The target is 50S ribosomal protein L29 from the Parcubacteria group.

Target sequence: MTSLFGKKPARPEWNTEKAERELERSPEALEAQRALTKTLRQELASLQAELGNILQNIEKGTAVEGTGKRIRELRKRIIEKKKELRVAQERLQRNETA

Starting antibody Fv, numbered sequentially along each chain: VH: QVQLQESGPGLVKPSETLSLTCTVSGGSISSSSYDWGWIRQPPGKGLEWIGSINSAGMTNYNPSLKSRVTISVDTSKNQFSLKMNSMTAADTAVYYCARLRLDYDYSDDLFDSSYFDYWGQGTLVTVSS VL: QSALTQPPSVSGAPGQRVAISCTGSSANIGAGSAVHWYQQLPRTAPKLLIYGSNKRPSGVPDRFSGSQSGTSASLVITGLQPEDEADYFCQSKDLRTKSEVFGTGTKVTVL

Folding the sequences together gives this model.
């Protein structure tokens, strides 16, 4: 209970966390999130296309020395790009539907 | 439930441009979970993927058709469209629109999935003089 | 762009088992792209039957099963029923060309 003489002006009630969530759902922020997702999908597709080319070369018998190392490097980069894409997609889906 | 419906002319003259529209209902074309595709089937023959698009305008096309195909999306109408230039009799087919589900495998051990889970009923396009 | 190769037809009596092969390349099935299967009844649109190599959507009977190994996949129908008479198509993604690729199709005839 407030005291009879203890009235103070109400301080503004700001919810910084709520304000930040609404900024992330603004048209500009959603557009940036969609652009990031598009870029990550394009980069992932390029890495996967390079892997597909290497695997086709092995099938055709035209593989060069170092092919095994290159495949391992590509697989690591693909996994990392998928993780980036997952974070971006989850953020976008949350903000589009929340 | 999501439903897809093709619309457009059933008859196209040789050398003209085919223009088809797919209207999506019961779901949003803007969903980041799905791409949207066109597939065709000549009478008595198999399925041929034409291309796909997402709500951000990212496209992929069948390399054998790419030079004469354009796919576009209109999120305000919940529609996506196909234009195919320079039609010939060989392009006579049933044209389907379909929703493409993308399930990425984020572990080292499983495969990514890319599949069409809902299809329109198809529209026959005949190319004849 | 190459289609995935399927036998043109297979047949079996009611109750029997049939298998449909789907053969691709190192750039699609062999690159780790999952194989999906569609059933097309006469004069209808294709319907998703198996996805992710071996998963059934709701409503698909468990007598349909799929598997995938190397550059190939298989659809098996056990306990063949008259309503299974249809065309069946496999599909996968070619990573090199970024293309969705369908199989050549298999007509299943129930004797």
């Amino acid at each position: 209970m407030t005291s009879l003489f203890g009235k103070k002006p109400a301080r503004p009630e700001w919810n910084t966390e709520k304000a930040e969530r609404e900024l992330e759902r603004s048209p500009e922020a959603l557009e940036a999130q969609r652009a990031l997702t598009k870029t990550l999908r394009q980069e992932l597709a390029s890495l996967q296309a390079e892997l597909g080319n290497i695997l086709q070369n092995i099938e055709k018998g035209t593989a060069v020395e170092g092919t095994g190392k290159r495949i391992r490097e590509l697989r690591k980069r693909i996994i990392e790009k998928k993780k980036e894409l997952r974070v971006a997609q989850e953020r976008l889906q949350r903000n589009e539907t929340a | 439930q999501v439903q897809l419906q093709e619309s457009g002319p059933g008859l196209v003259k040789p050398s003209e441009t085919l223009s088809l529209t797919c209207t999506v209902s019961g779901g949003s074309i803007s969903s980041s979970s799905y791409d949207w595709g066109w597939i065709r089937q000549p009478p008595g023959k198999g399925l041929e993927w034409i291309g796909s698009i997402n709500s951000a305008g990212m496209t992929n096309y069948n390399p054998s058709l790419k030079s004469r195909v354009t796919i576009s999306v209109d999120t305000s109408k919940n529609q996506f469209s196909l234009k195919m230039n320079s039609m010939t009799a060989a392009d006579t087919a049933v044209y389907y629109c379909a929703r493409l589900r993308l399930d990425y495998d984020y572990s080292d051990d499983l495969f990514d999935s890319s599949y069409f889970d809902y299809w329109g009923q198809g529209t026959l396009v005949t190319v004849s003089s | 762009q190459s289609a995935l190769t399927q036998p043109p037809s297979v047949s079996g009596a009611p109750g029997q088992r049939v298998a449909i092969s789907c053969t691709g390349s190192s750039a699609n099935i062999g690159a780790g792209s999952a194989v999906h299967w569609y059933q097309q009844l006469p004069r209808t649109a294709p319907k998703l039957l198996i996805y992710g190599s071996n998963k059934r959507p709701s409503g698909v009977p468990d007598r349909f099963s799929g598997s995938q190994s190397g550059t190939s996949a298989s659809l098996v129908i056990t306990g063949l029923q008259p309503e299974d008479e249809a065309d069946y198509f496999c599909q996968s993604k070619d990573l090199r060309t970024k293309s969705e690729v369908f199989g050549t199709g298999t007509k299943v005839t129930v004797l």

Every structure and binding outcome here is a computed prediction, with no experiment behind it.

Problem 1. Heavy-chain S32 rests on target L92, and heavy-chain Y104 on target L44 and L85. What happens to binding in the heavy-chain S32N+Y104F variant?

Solution. It likely goes down, so the starting design remains the current lead. N32 keeps target L92 and adds a backbone hydrogen bond to Q89. F104 lies against target L85, R86 and Q89 but leaves L44, a hydrophobic contact that may matter.

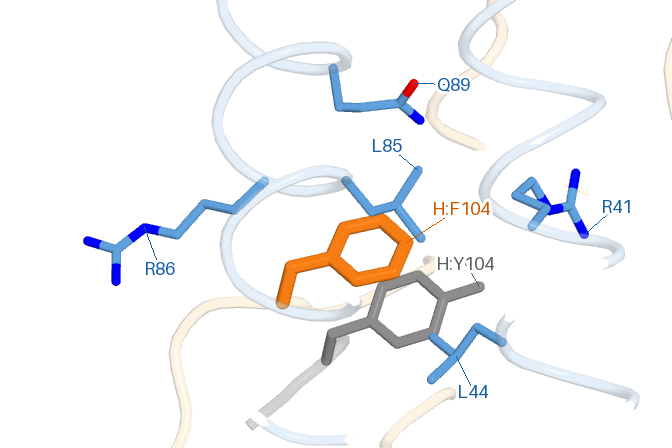
Heavy-chain Y104F near target L44, L85, R86 and Q89, with the old side chain gray, the new one orange and target residues blue. Throughout, dashed lines are the polar contacts of just the one model drawn; only those that persist from model to model count as bonds in the text.

Problem 2. Heavy-chain D112 hydrogen-bonds to target Q48 and forms a salt bridge with K82; light-chain G30 has no steady contact. True or false: heavy-chain D112E + light-chain G30N alters binding very little.

Solution. False; predicted binding deteriorates sharply, and the antibody cannot be placed reliably. Glutamate keeps the charge, so its extra length may be at fault, or the light-chain loop may need glycine's flexibility.

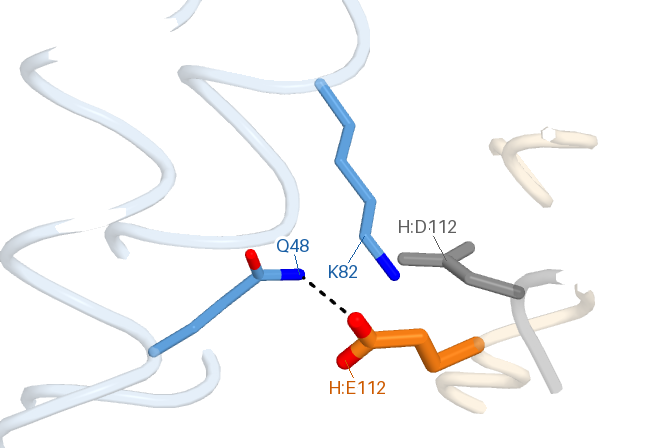
Heavy-chain D112E with target Q48 and K82.

Problem 3. Heavy-chain S33 grazes target Q93, while light-chain R96 lies along target G52, N53 and Q56, hydrogen-bonding to the last. Does heavy-chain S33D + light-chain R96Y leave binding unchanged?

Solution. No, predicted binding falls steeply, leaving no trustworthy arrangement. A rigid ring may be unable to follow the helix as arginine does, though the added acid could also contribute.

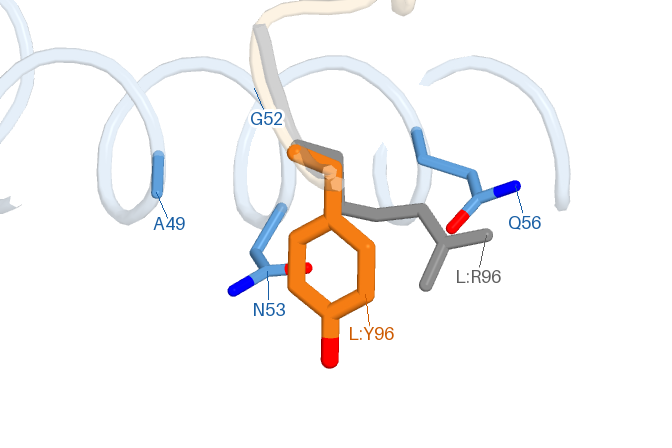
Light-chain R96Y, overlaid on the earlier pose, beside target G52, N53 and Q56.

Problem 4. Heavy-chain Y106 leans on target K82 and R86, and heavy-chain D108 skims target R75 and I79. Is heavy-chain Y106D+D108I likely to hurt the interaction?

Solution. Yes, it likely does. D106 makes only a backbone hydrogen bond to target K82, and I108 finds no steady partner. A negative charge may be a poor substitute for a ring lying against those long basic side chains.

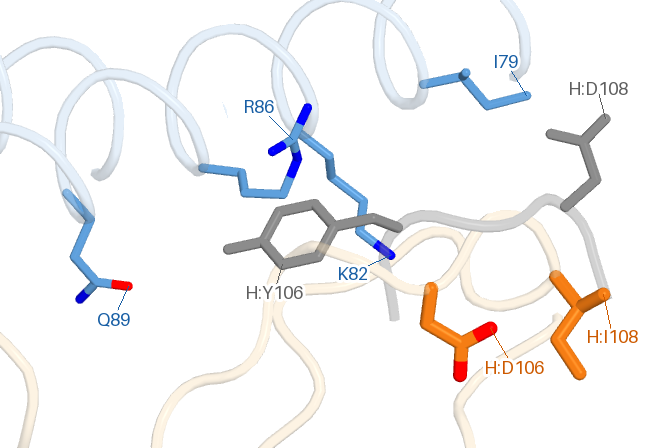
Heavy-chain Y106D+D108I near target I79, K82 and R86.

Problem 5. Heavy-chain Y104 covers target L44 and L85, Y106 covers target K82 and R86, and D108 skims target R75 and I79. Is binding increased, decreased or unchanged with heavy-chain Y104M+Y106M+D108A?

Solution. Decreased, by prediction. M104 meets target L85, R86 and Q89 but misses L44; M106 keeps only target K82; A108 hardly engages. Flexible methionines may fill this surface less well than the tyrosines.

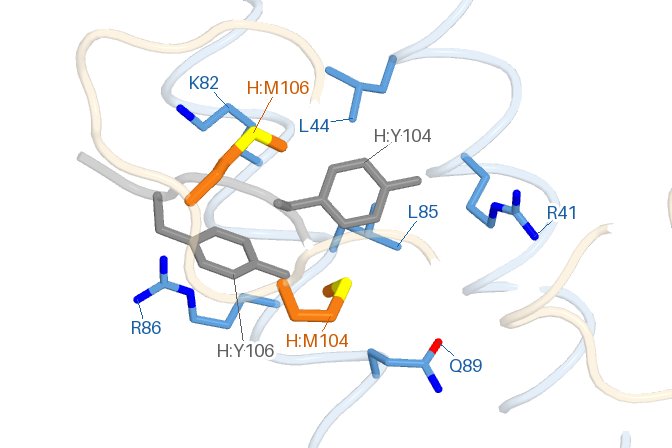
Heavy-chain Y104M+Y106M near target L44, K82, L85 and R86.

Problem 6. Heavy-chain L102 brushes target R41, heavy-chain D108 skims target R75 and I79, and light-chain K98 rests on target A45. What happens to binding with heavy-chain L102I+D108E + light-chain K98Q?

Solution. It likely goes up, and this becomes the current lead. I102 and Q98 keep their predecessors' contacts, while E108 has no steady one. Elsewhere, heavy-chain S32 gains hydrogen bonds to target Q89 and E96. Shedding a positive charge may suit this basic surface, but the local contacts do not explain the gain.

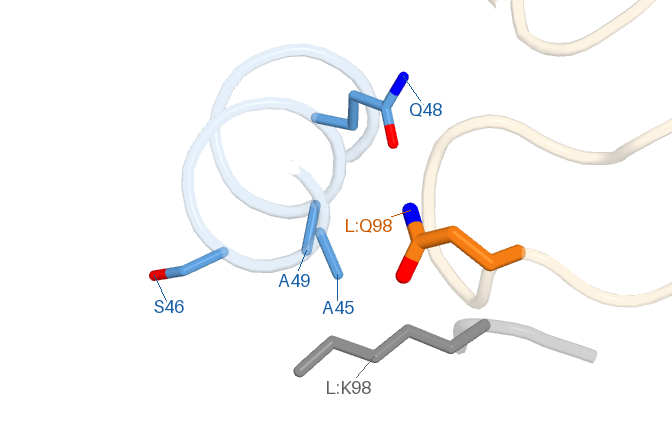
Light-chain K98Q beside target A45, Q48 and A49.

Problem 7. Heavy-chain Y106 now rests on target R86. Heavy-chain L110 contacts target R75 and I78, with a backbone hydrogen bond to Q48, and light-chain A31 grazes target L55. True or false: heavy-chain Y106F+L110P + light-chain A31Y makes little difference.

Solution. False; predicted binding deteriorates. The antibody shifts: F106 meets target I79, E80 and K83, P110 meets target R75 and K76, and Y31 covers target L55, I58 and I71. Heavy-chain S32 loses target Q89, L92 and E96, which may outweigh the new contacts.

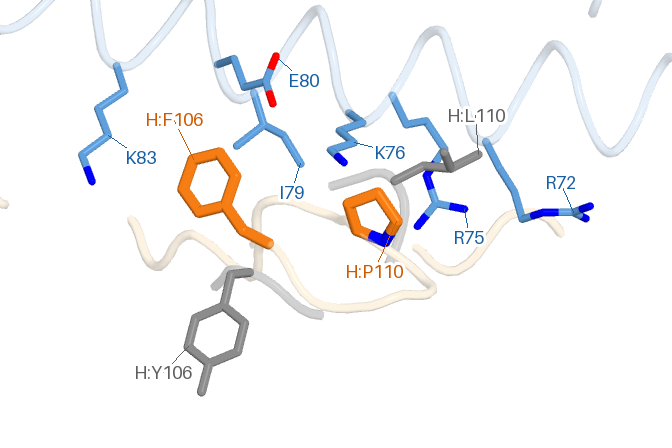
Heavy-chain Y106F+L110P near target R75, K76, I79 and K83, with the old binder overlaid on the new pose.

Problem 8. Heavy-chain E108 has no steady partner, and heavy-chain F111 hydrogen-bonds through its backbone to target K82. Does heavy-chain E108D+F111S leave binding unchanged?

Solution. No, predicted binding drops greatly, with no dependable placement. The starting design tolerates D108, so suspicion falls on F111S: the ring may support the loop's shape.

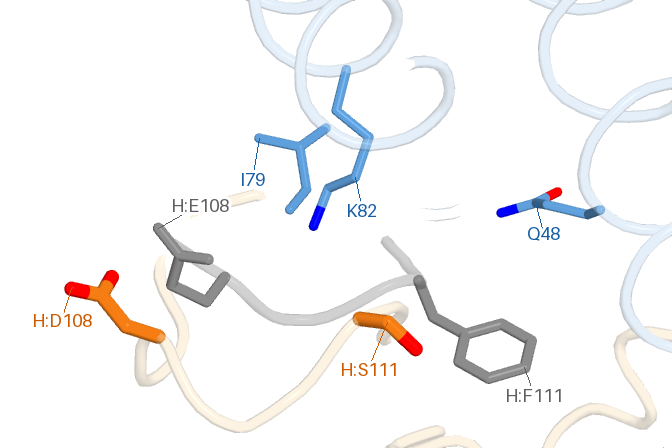
Heavy-chain E108D+F111S, overlaid on the earlier pose, near target Q48, I79 and K82.

Problem 9. Heavy-chain S32 hydrogen-bonds to target Q89 and E96 and touches L92; heavy-chain I102 brushes target R41. Would you expect heavy-chain S32M+I102M to hurt the interaction?

Solution. No, it is predicted to help, and both changes enter the current lead. M32 gives up the hydrogen bonds but spans target R34, T37 and L92, while M102 still only brushes target R41. Heavy-chain D112 and light-chain Q98 gain hydrogen bonds to target Q48. Bridging the target's helices with a long nonpolar side chain plausibly helps, though neither change is tested alone.

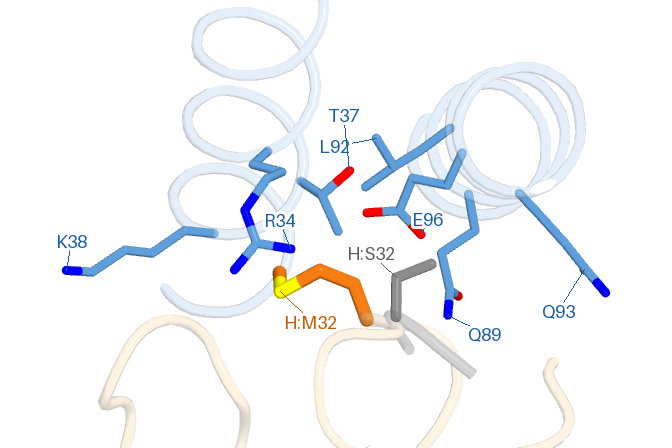
Heavy-chain S32M among target R34, T37, Q89, L92 and E96.

Problem 10. Heavy-chain S33 grazes target Q89 and Q93; light-chain Q98 rests on target A45 and hydrogen-bonds to Q48. Is binding increased, decreased or unchanged with heavy-chain S33L + light-chain Q98L?

Solution. Greatly decreased, in the prediction. In a shifted pose, L33 touches target Q89 and L98 touches target Q48, while heavy-chain M58 leaves target K38 and R41. Leucine side chains cannot hydrogen-bond, which may suit these glutamines poorly.

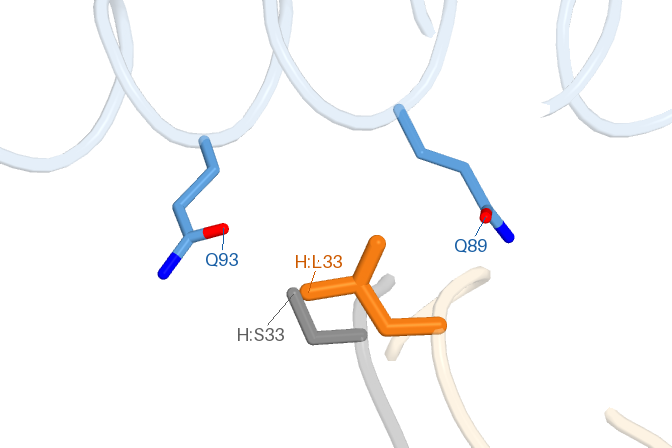
Heavy-chain S33L beside target Q89 and Q93.

Problem 11. Heavy-chain S31 just reaches target E96, M32 spans target R34, T37 and L92, and S33 grazes target Q89 and Q93. What happens to binding with heavy-chain S31Y+M32E+S33Q?

Solution. It likely goes down. Y31 hydrogen-bonds to target Q93, but E32 keeps only target L92 and Q33 has no steady contact. Losing the bridge between helices is a plausible cost.

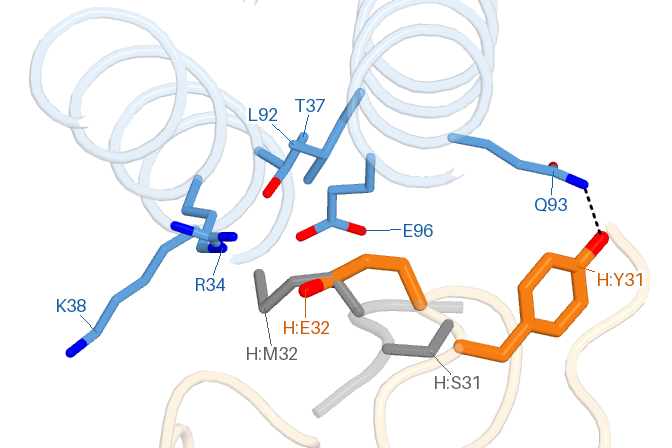
Heavy-chain S31Y+M32E near target R34, T37, L92 and Q93.

Problem 12. Heavy-chain D35 forms a salt bridge with target R41, and heavy-chain E108 skims target I79. True or false: heavy-chain D35K+E108L binds much like the current lead.

Solution. False; predicted binding deteriorates severely, and no credible complex emerges. Lysine would put a positive charge opposite target R41, a likelier cause than the change at peripheral position 108.

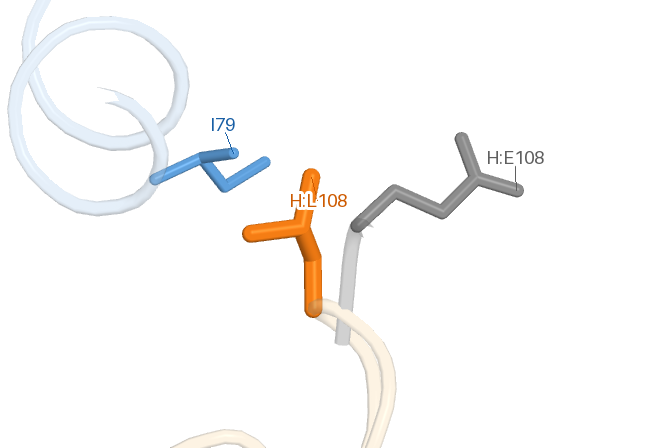
Heavy-chain E108L, overlaid on the earlier pose, beside target I79.

Problem 13. Heavy-chain L110 lies against target R75 and I79. Light-chain L95 rests on target Q48 and shares a backbone hydrogen bond with A49. Does heavy-chain L110R + light-chain L95T leave binding unchanged?

Solution. No, predicted binding falls sharply, and the placement is too uncertain to read contacts. Arginine may be repelled by target R75, and threonine may lack leucine's reach.

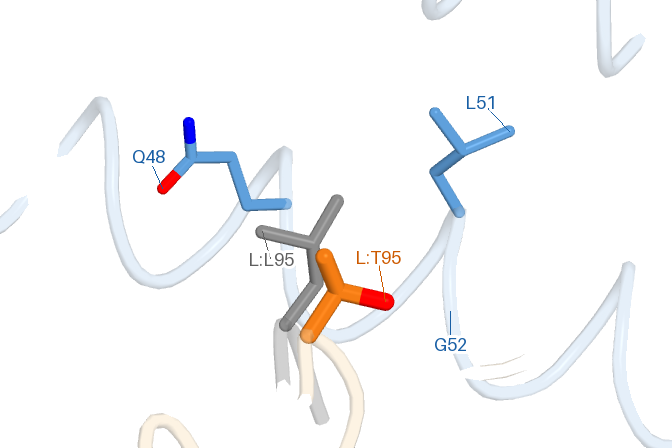
Light-chain L95T, overlaid on the earlier pose, near target Q48, L51 and G52.

Problem 14. Heavy-chain D112 hydrogen-bonds to target Q48, light-chain A31 grazes target L55, and light-chain L95 engages target Q48 and A49. Is heavy-chain D112G + light-chain A31D+L95V likely to hurt the interaction?

Solution. Yes, it likely hurts it badly. D31 touches target L55 and V95 retains target Q48, but G112 and V95 lack their predecessors' hydrogen bonds. Light-chain S26 also loses contacts with target L55 and E59. A loosened hold around target Q48 may unsettle its surroundings.

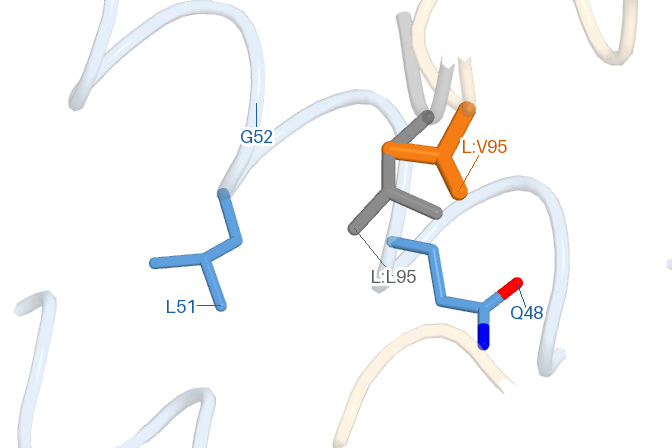
Light-chain L95V near target Q48, L51 and G52.

Problem 15. Heavy-chain N54 brushes target R41, heavy-chain Y104 covers target L44, L85 and Q89, and light-chain Q98 engages target A45 and Q48. Is binding increased, decreased or unchanged with heavy-chain N54S+Y104E + light-chain Q98Y?

Solution. Greatly decreased, as modelled, and the antibody shifts. S54 still brushes target R41, and Y98 touches target Q48 without a hydrogen bond. E104 forms a salt bridge with target R86 but abandons the leucines, probably a poor exchange.

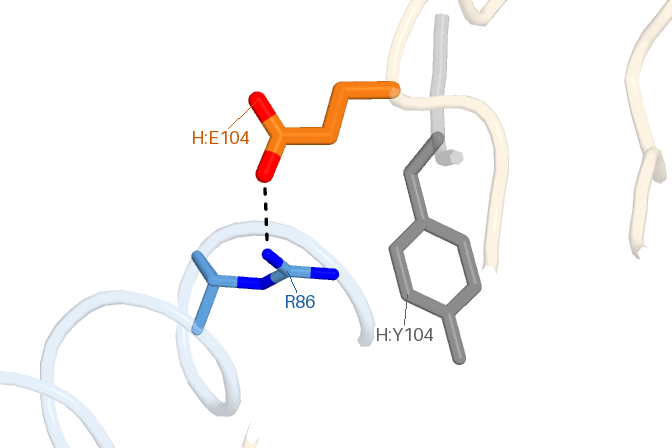
Heavy-chain Y104E beside target R86, with the old binder overlaid on the new pose.

Problem 16. Heavy-chain M32 spans target R34, T37 and L92, heavy-chain S107 skims target I79, and light-chain R96 follows target G52, N53 and Q56. What happens to binding with heavy-chain M32Y+S107E + light-chain R96S?

Solution. It likely goes far down. Y32 engages target Q89, L92, Q93 and E96, all on one helix. E107 has no steady partner, and S96 keeps target G52 with a backbone bond to Q56. The pose moves and heavy-chain D35 loses its salt bridge with target R41, which may explain part of the drop.

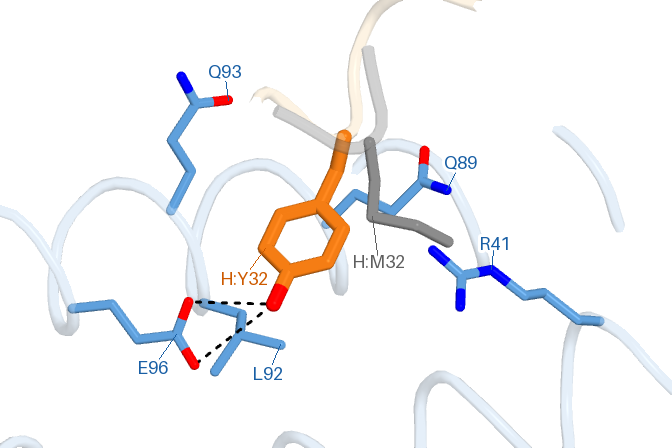
Heavy-chain M32Y near target Q89, L92, Q93 and E96, with the old binder overlaid on the new pose.

Problem 17. Heavy-chain N54 brushes target R41, and heavy-chain M58 lies against target K38 and R41. True or false: heavy-chain N54S+M58E alters binding very little.

Solution. False; predicted binding improves, making this the current lead. S54 still brushes target R41, while E58 keeps target K38 and hydrogen-bonds to Q42. Heavy-chain D105 gains a salt bridge with target K82, although heavy-chain M32 loses target R34. An acid plausibly suits this basic, polar patch, but the two changes cannot be separated.

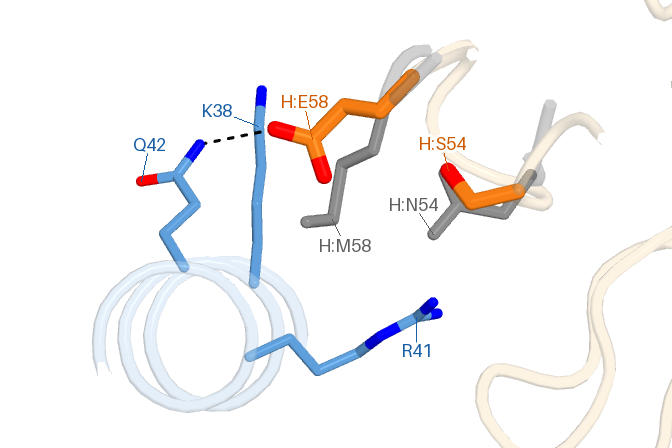
Heavy-chain N54S+M58E near target K38, R41 and Q42.

That design is the best overall, predicted to bind far better than the start. It carries heavy-chain S32M+N54S+M58E+L102M+D108E and light-chain K98Q.

Final sequence: VH: QVQLQESGPGLVKPSETLSLTCTVSGGSISSMSYDWGWIRQPPGKGLEWIGSISSAGETNYNPSLKSRVTISVDTSKNQFSLKMNSMTAADTAVYYCARLRMDYDYSEDLFDSSYFDYWGQGTLVTVSS VL: QSALTQPPSVSGAPGQRVAISCTGSSANIGAGSAVHWYQQLPRTAPKLLIYGSNKRPSGVPDRFSGSQSGTSASLVITGLQPEDEADYFCQSKDLRTQSEVFGTGTKVTVL

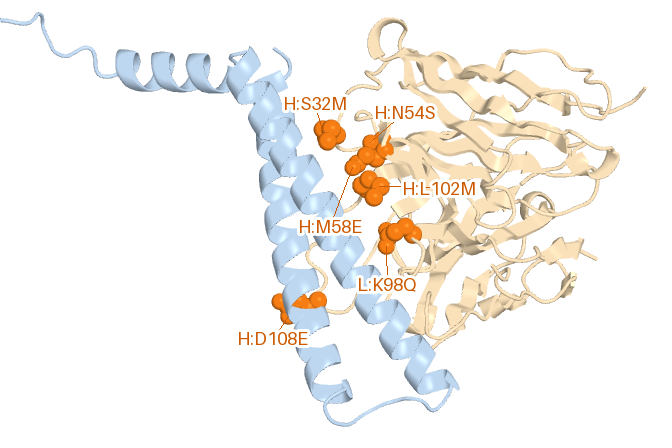
The final complex, with the target pale blue, the binder pale orange and side chains that differ from the start as orange spheres.

What, then, does this target want? Every trial combines changes, so the preferences are inferences. The predictions favor well-placed acids facing its basic helices: heavy-chain D35 at target R41, D105 at target K82, E58 by target K38 and Q42, and the short D112 at target Q48. They favor tyrosine at heavy-chain 104, over target L44 and L85, and at 106, against target R86. Hydrophobic L110 and F111 belong in the same loop, and a flexible methionine at heavy-chain 32 links target T37 and L92.

On the light chain, they favor L95 and a neutral, hydrogen-bonding Q98 around target Q48, and a long R96 along target G52, N53 and Q56, with S26 holding target L55 and E59.

They disfavor positive charges opposite target R41 or R75, acids replacing the contacting tyrosines, smaller side chains at heavy-chain 111 or light-chain 95, and new contacts that come at the price of shifting the antibody off its existing ones.